User: The target is an IS200/IS605 family transposase from Chloroflexota.

Target sequence: MPYWQLFYHVVWATKNRTPLLTPEVEPIIYGFLRSKAIKMEATVFALNGTVDHVHMVVAIPPKIAVAKFIGQVKAVASTRFNKSGLSPTPFFWQEEYAVFSFDRKRLPNYIAYVERQKEHHTQGTTIPVLERTNGGIIRAVCEPATVYAVEEERWRQELLLLSELT

Starting nanobody, numbered sequentially: QWQLVESGGGLVQAGGSLRLSCTASGRSIKNDDVGWYRQTAGNEREWVAFIHIDGFTIYADSVKGRFTISRDNAKNTVYLQMNSLKPEDTAVYYCARYVDDPDEDPFEMYWGQGTPVTVSS

Here is the predicted structure of the unmutated complex.
Amino acid sequence: MPYWQLFYHVVWATKNRTPLLTPEVEPIIYGFLRSKAIKMEATVFALNGTVDHVHMVVAIPPKIAVAKFIGQVKAVASTRFNKSGLSPTPFFWQEEYAVFSFDRKRLPNYIAYVERQKEHHTQGTTIPVLERTNGGIIRAVCEPATVYAVEEERWRQELLLLSELT
Amino acid sequence: QWQLVESGGGLVQAGGSLRLSCTASGRSIKNDDVGWYRQTAGNEREWVAFIHIDGFTIYADSVKGRFTISRDNAKNTVYLQMNSLKPEDTAVYYCARYVDDPDEDPFEMYWGQGTPVTVSS
């Protein structure tokens, strides 16, 4: 039996950020997302978002590629919603997503952030790196290009620290 | 091989109640999203209620507050408790599931044979 602790924060939006996750639609889509995650043997610790995007804090088994997990939960949820006949307006996701892994000690922090998503967006207390839903960005409205350089450098510095410990 | 079998339909007076059952045979239903649909003659099937794997339930507006969907995994059965029935609830009621096994299409719905419900005035 392999031993693993693989925790992720995943974020993605509705297609074109259209506000499709209304109070009527959200519980249905979230139910399909959770159901598929359970079938893929993942553990969902938090699932929340706003009318135009979703965050999931999840543990994914190593036998499943992260991209396959995210693609499958997104595709199954939207397709099952559209086939259910619940709305004349079709539901579509963006094609992209963003995912970050983190260690177990930070799990409560990520859960708390995701559980309060609607409050964070109302109060202006969002964390920008956790709100970016794709890698190719365009967050020109929010940040200068040097923000990516700083984050890239921090990741590299962390990797160097890990090699010093070994 | 597995099947969904609906039961509990029949004739009832307006204002009455019925409990429909959807029992799976040949495999467990506990890891599937299950829904109830209904169909009147000449019309498409219309969604009534869903119950998700984690027990979350959702209802069509036309039945909210009158119908309750529930699951008993030990009996491999999903129920639809229908209260305060109206003549417009007259239909053939079907249960359906999305199956997500390795050998099956996770987007297909699998249907039972249906159980007729008639609500007289």

All structures and effects on binding here are computational predictions, not measurements.

What does leucine in place of the nanobody's Tyr98 do?

Expert: It is predicted to impair binding severely. Tyr98, in CDR3, lies against the target's Phe32 and Arg80 and hydrogen-bonds to the Arg80 backbone. Leucine has neither the ring nor the hydroxyl, which may be why no reliable complex emerges.

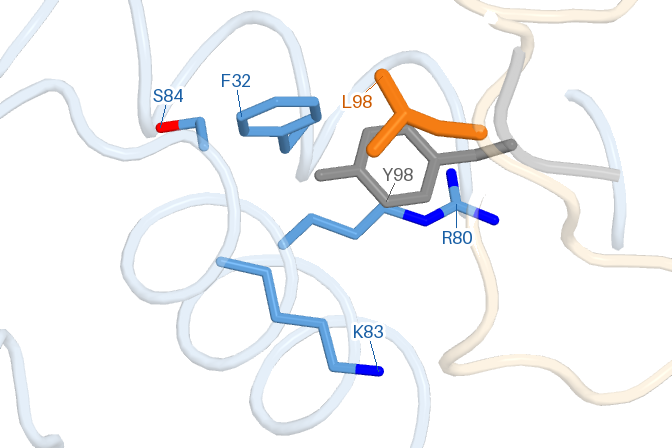
Leucine (new, orange) in place of Tyr98 (old, gray), overlaid on the earlier pose, with target Phe32 and Arg80 in blue. These views use one predicted model apiece and draw its polar contacts as dashes; the text follows the consensus of the predictions, so the two can differ.

User: What about tyrosine in place of Phe107, also in CDR3?

Expert: This substitution is predicted to improve binding and is carried forward. Either ring rests on the target's Val76, Thr79 and Lys83, and a backbone hydrogen bond to Lys83 disappears, so the contacts do not explain the gain.

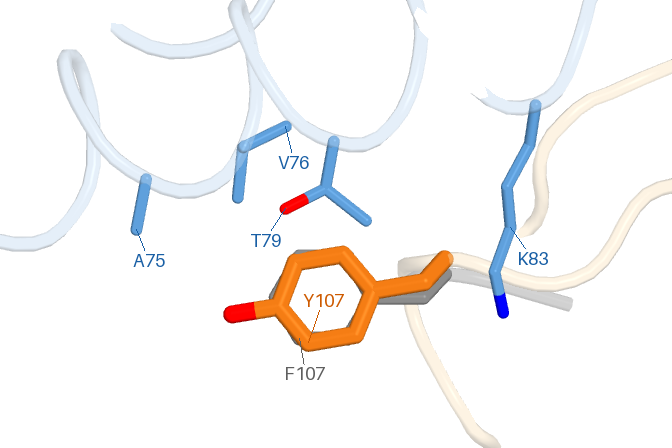
Tyrosine in place of Phe107, with target Val76, Thr79 and Lys83.

User: And tyrosine in place of Phe50, in CDR2?

Expert: That is predicted to impair binding, so phenylalanine stays. The ring trades contact with the target's Leu86 for Phe32. An added hydroxyl may be unwelcome between these nonpolar side chains.

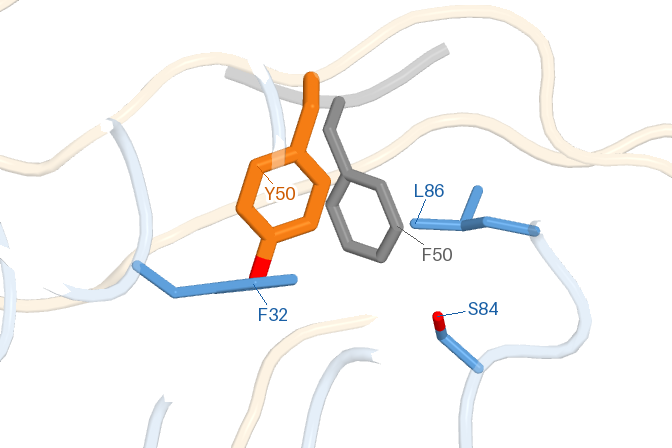
Tyrosine in place of Phe50, with target Phe32, Ser84 and Leu86.

User: With Tyr107 present, how does leucine in place of Tyr98 fare?

Expert: Again it is predicted to impair binding severely. Without Tyr98's hold on the target's Phe32 and Arg80, the nanobody cannot be placed with confidence.

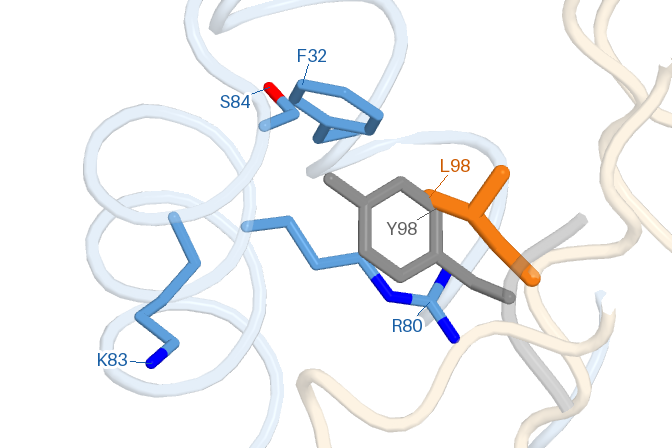
Leucine in place of Tyr98, with target Phe32, Arg80, Lys83 and Ser84.

User: What about alanine in place of Asn31, in CDR1?

Expert: Predicted binding is essentially unchanged, and the best design so far keeps asparagine. Both residues only graze the target's Lys39, suggesting that the amide contributes little.

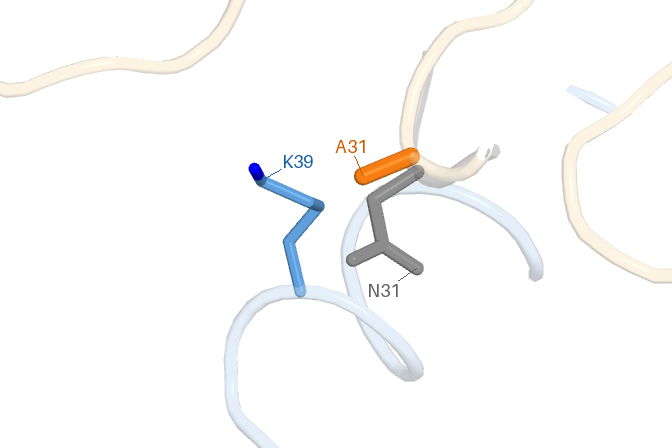
Alanine in place of Asn31, with target Lys39.

User: And threonine in place of Val99, in CDR3?

Expert: Threonine is predicted to improve binding and joins Tyr107 in the best design so far. Valine only brushes the target's Arg80, whereas Thr99 hydrogen-bonds to it through the nanobody backbone. Threonine is branched like valine but more polar, and may help position the loop. Meanwhile, the nanobody's Phe50 loses contact with target Leu86.

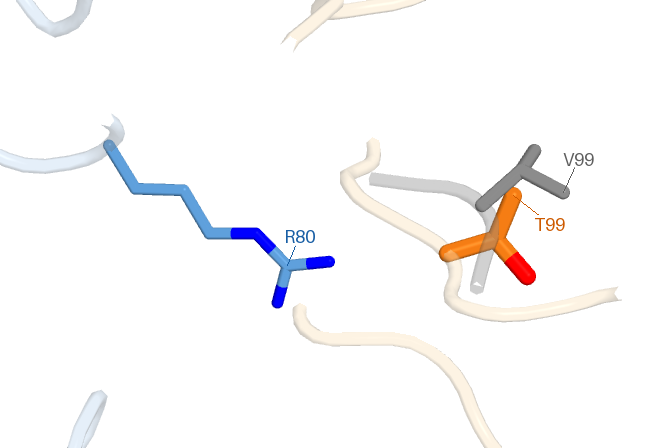
Threonine in place of Val99, with target Arg80.

User: Next door, what does glutamate in place of Asp100 do?

Expert: It is predicted to impair binding, so aspartate remains. Both acids form salt bridges with the target's Lys36 and Arg80 and lean on Lys39. The unchanged contacts offer no explanation, though the longer side chain may fit less comfortably.

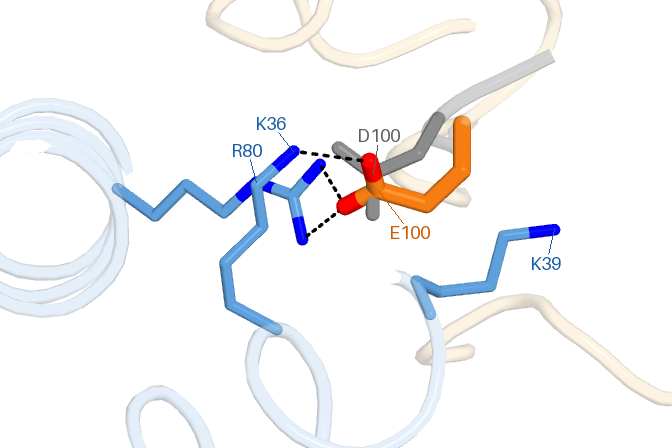
Glutamate in place of Asp100, with target Lys36, Lys39 and Arg80.

User: How about aspartate in place of Thr99?

Expert: This is predicted to impair binding greatly. The backbone hydrogen bond to target Arg80 fades to a marginal contact. Elsewhere, the nanobody's Asp33 leaves target Phe32, its Ile53 loses a hydrogen bond to target Ser35, and its Asp54 no longer pairs with target Arg34. Its Asn31 and Ile53 gain contacts with target Lys39, suggesting that the new charge shifts the interface.

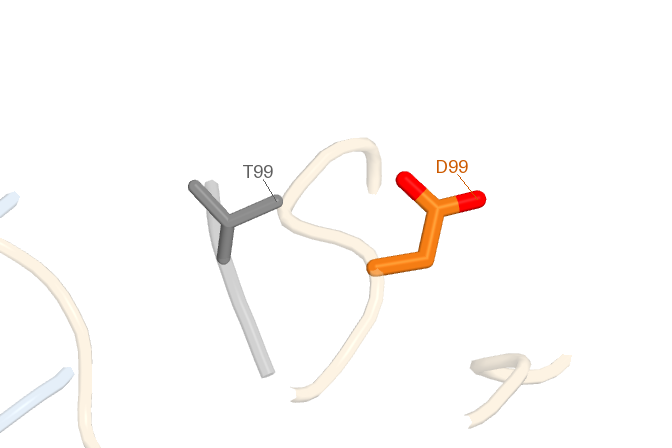
Aspartate in place of Thr99, with the earlier nanobody overlaid on the new pose and no target residue near enough to draw.

User: What happens with serine in place of Tyr98?

Expert: Serine is predicted to impair binding sharply, leaving no dependable bound arrangement. It has a hydroxyl, but is probably too short to reach the target's Arg80 backbone or cover Phe32 as tyrosine does.

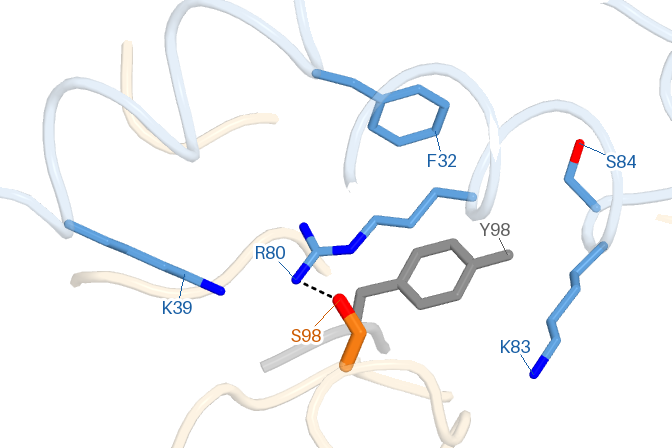
Serine in place of Tyr98, with target Phe32, Arg80 and Ser84.

User: And alanine in place of Asp100?

Expert: The substitution is predicted to impair binding heavily, and the nanobody's placement becomes uncertain. Alanine cannot make aspartate's salt bridges to the target's Lys36 and Arg80. Since glutamate costs less, charge seems to matter more here than exact length.

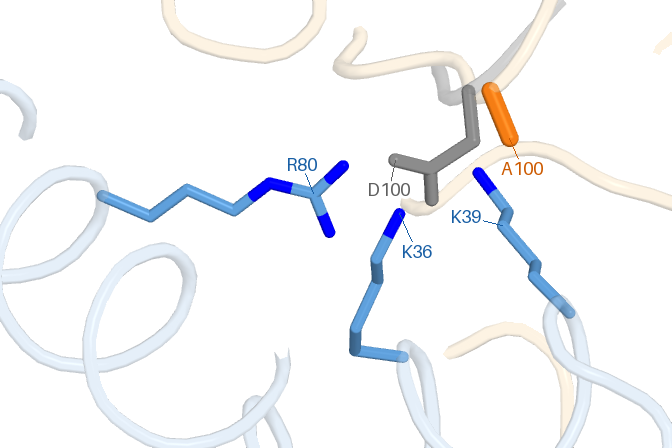
Alanine in place of Asp100, with target Lys36, Lys39 and Arg80.

User: What about asparagine in place of Asp54, in CDR2?

Expert: It is predicted to impair binding severely, with no convincing complex. Asp54 forms a salt bridge with the target's Arg34. Asparagine is similar in size but neutral, which points to the charge as the important feature.

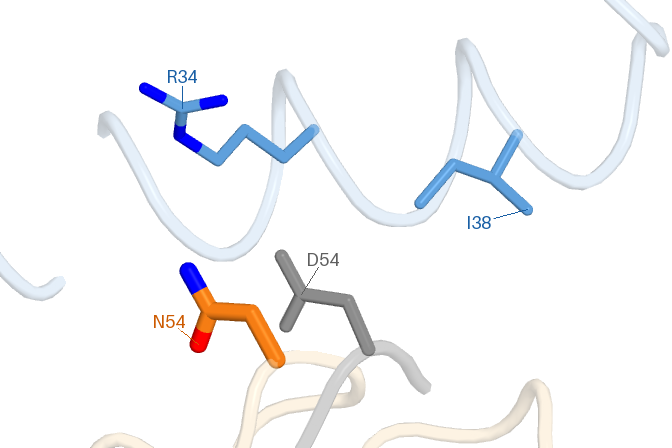
Asparagine in place of Asp54, with target Arg34 and Ile38.

User: How does the trial of glutamine in place of Tyr98 go?

Expert: Glutamine is predicted to impair binding greatly, and no trustworthy pose results. It can hydrogen-bond, but like leucine and serine it lacks the broad ring that the target's Phe32 and Arg80 appear to favor.

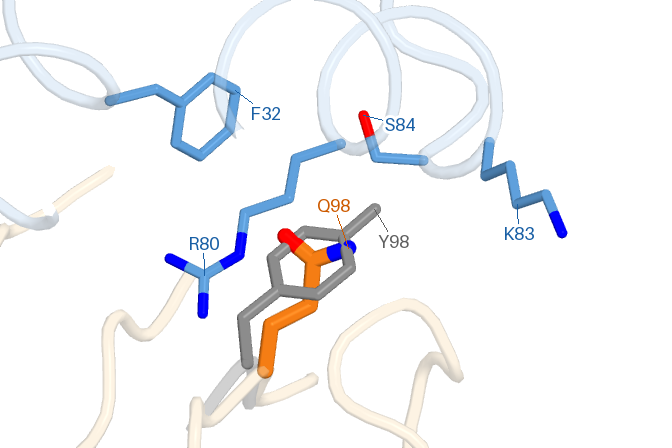
Glutamine in place of Tyr98, with target Phe32, Arg80, Lys83 and Ser84.

User: And glutamine in place of Thr99?

Expert: That is predicted to impair binding, so threonine stays. The backbone hydrogen bond to target Arg80 survives, but the nanobody's Asp33, Tyr37 and Ile53 lose interactions with target Arg80, Ser84 and Ser35, respectively. Its Tyr107 regains target Lys83 and its Asp32 pairs with target Lys39, though its Arg27 brings a like charge near that lysine. Position 99 may therefore influence how the surrounding loops sit.

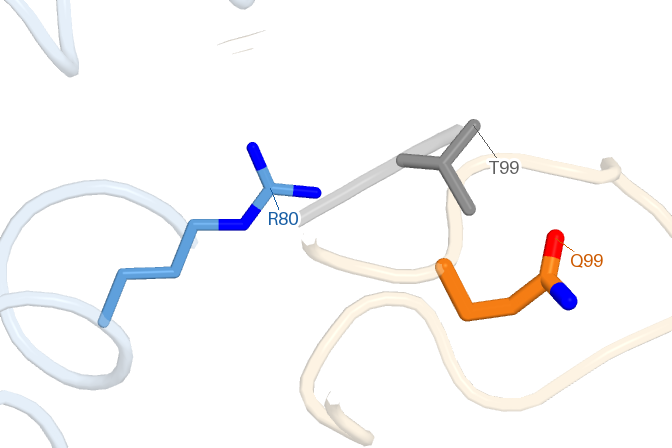
Glutamine in place of Thr99, with target Arg80.

User: What does asparagine in place of Tyr107 do?

Expert: It is predicted to impair binding strongly. Tyrosine spans the target's Val76 and Thr79, while asparagine reaches only Thr79. The nanobody's Tyr37 also stops packing against target Ser84, and its Thr99 loses the bond to target Arg80. A large ring probably steadies CDR3 on this helix.

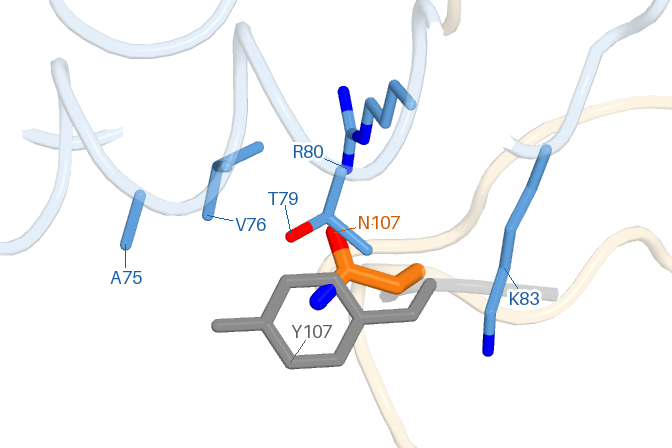
Asparagine in place of Tyr107, with target Val76, Thr79 and Arg80.

User: How about lysine in place of Asp33, in CDR1?

Expert: Reversing this charge is predicted to impair binding drastically, with no reliable docking. Asp33 touches the target's Phe32, hydrogen-bonds to Ser35 and forms a salt bridge with Arg80, which lysine would probably repel.

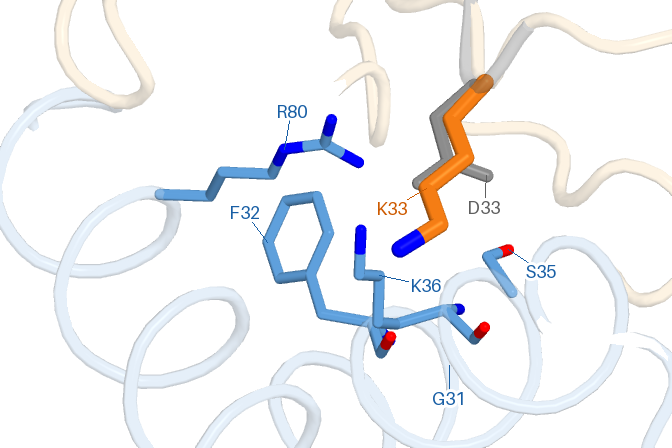
Lysine in place of Asp33, overlaid on the earlier pose, with target Phe32, Ser35 and Arg80.

User: And phenylalanine in place of His52, in CDR2?

Expert: Phenylalanine is predicted to improve binding greatly and is kept. Histidine sits against the target's Gly31 and Phe32, and the new ring reaches Ile28 as well. Glycine leaves room on the helix surface, and its nonpolar neighbors probably suit a more hydrophobic ring. The nanobody's Trp47 also gains a hydrogen bond to the backbone of target Leu86, and its Phe50 and Ile58 settle against that leucine, although its Tyr37 loses packing with target Ser84.

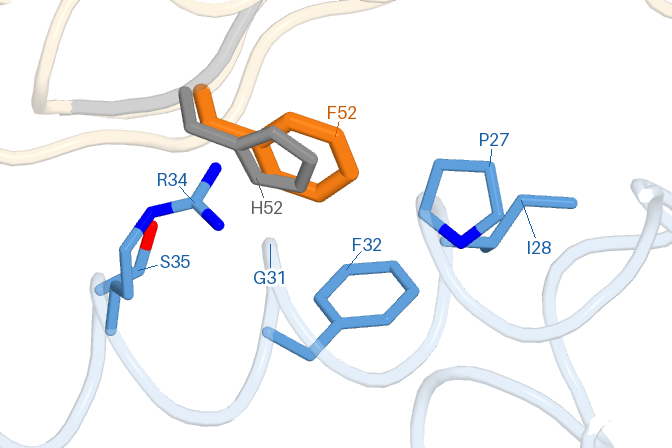
Phenylalanine in place of His52, with target Ile28, Gly31 and Phe32.

User: Which design is best overall?

Expert: The one combining Phe52, Thr99 and Tyr107, which together are predicted to improve binding greatly over the start.

Final sequence: QWQLVESGGGLVQAGGSLRLSCTASGRSIKNDDVGWYRQTAGNEREWVAFIFIDGFTIYADSVKGRFTISRDNAKNTVYLQMNSLKPEDTAVYYCARYTDDPDEDPYEMYWGQGTPVTVSS

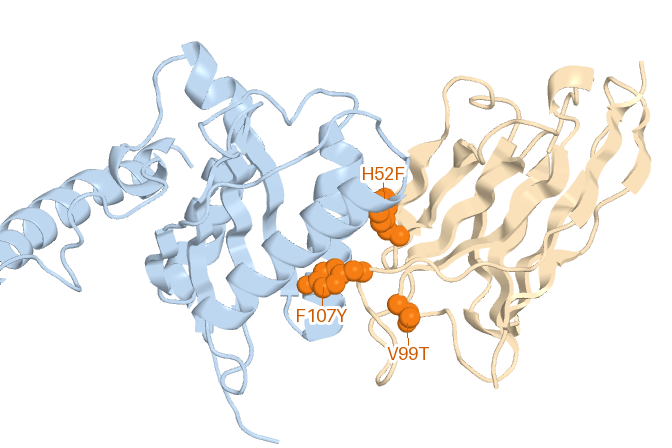
The whole final complex, with the target pale blue, the nanobody pale orange, and its Phe52, Thr99 and Tyr107 side chains as orange spheres.

User: What does this target want from a binder?

Expert: The predictions favor aromatic rings against its helices. The nanobody's Phe52 covers target Ile28, Gly31 and Phe32, and its Tyr107 covers target Val76 and Thr79. Its Tyr98 lies against target Phe32 and Arg80 while hydrogen-bonding to the backbone of Arg80 and Ser84. At nanobody position 50, beside target Phe32 and Leu86, phenylalanine is preferred to tyrosine.

They also favor acids facing the target's positive charges: the nanobody's Asp33 for Arg80, Asp54 for Arg34, and Asp100 for Lys36 and Arg80. At position 99, whose backbone engages target Arg80, threonine does best of those tried, while position 31 accepts asparagine or alanine.

The predictions argue against removing the rings at 98 or 107, neutralizing 54 or 100, reversing the charge at 33, lengthening the acid at 100, and putting aspartate or glutamine at 99.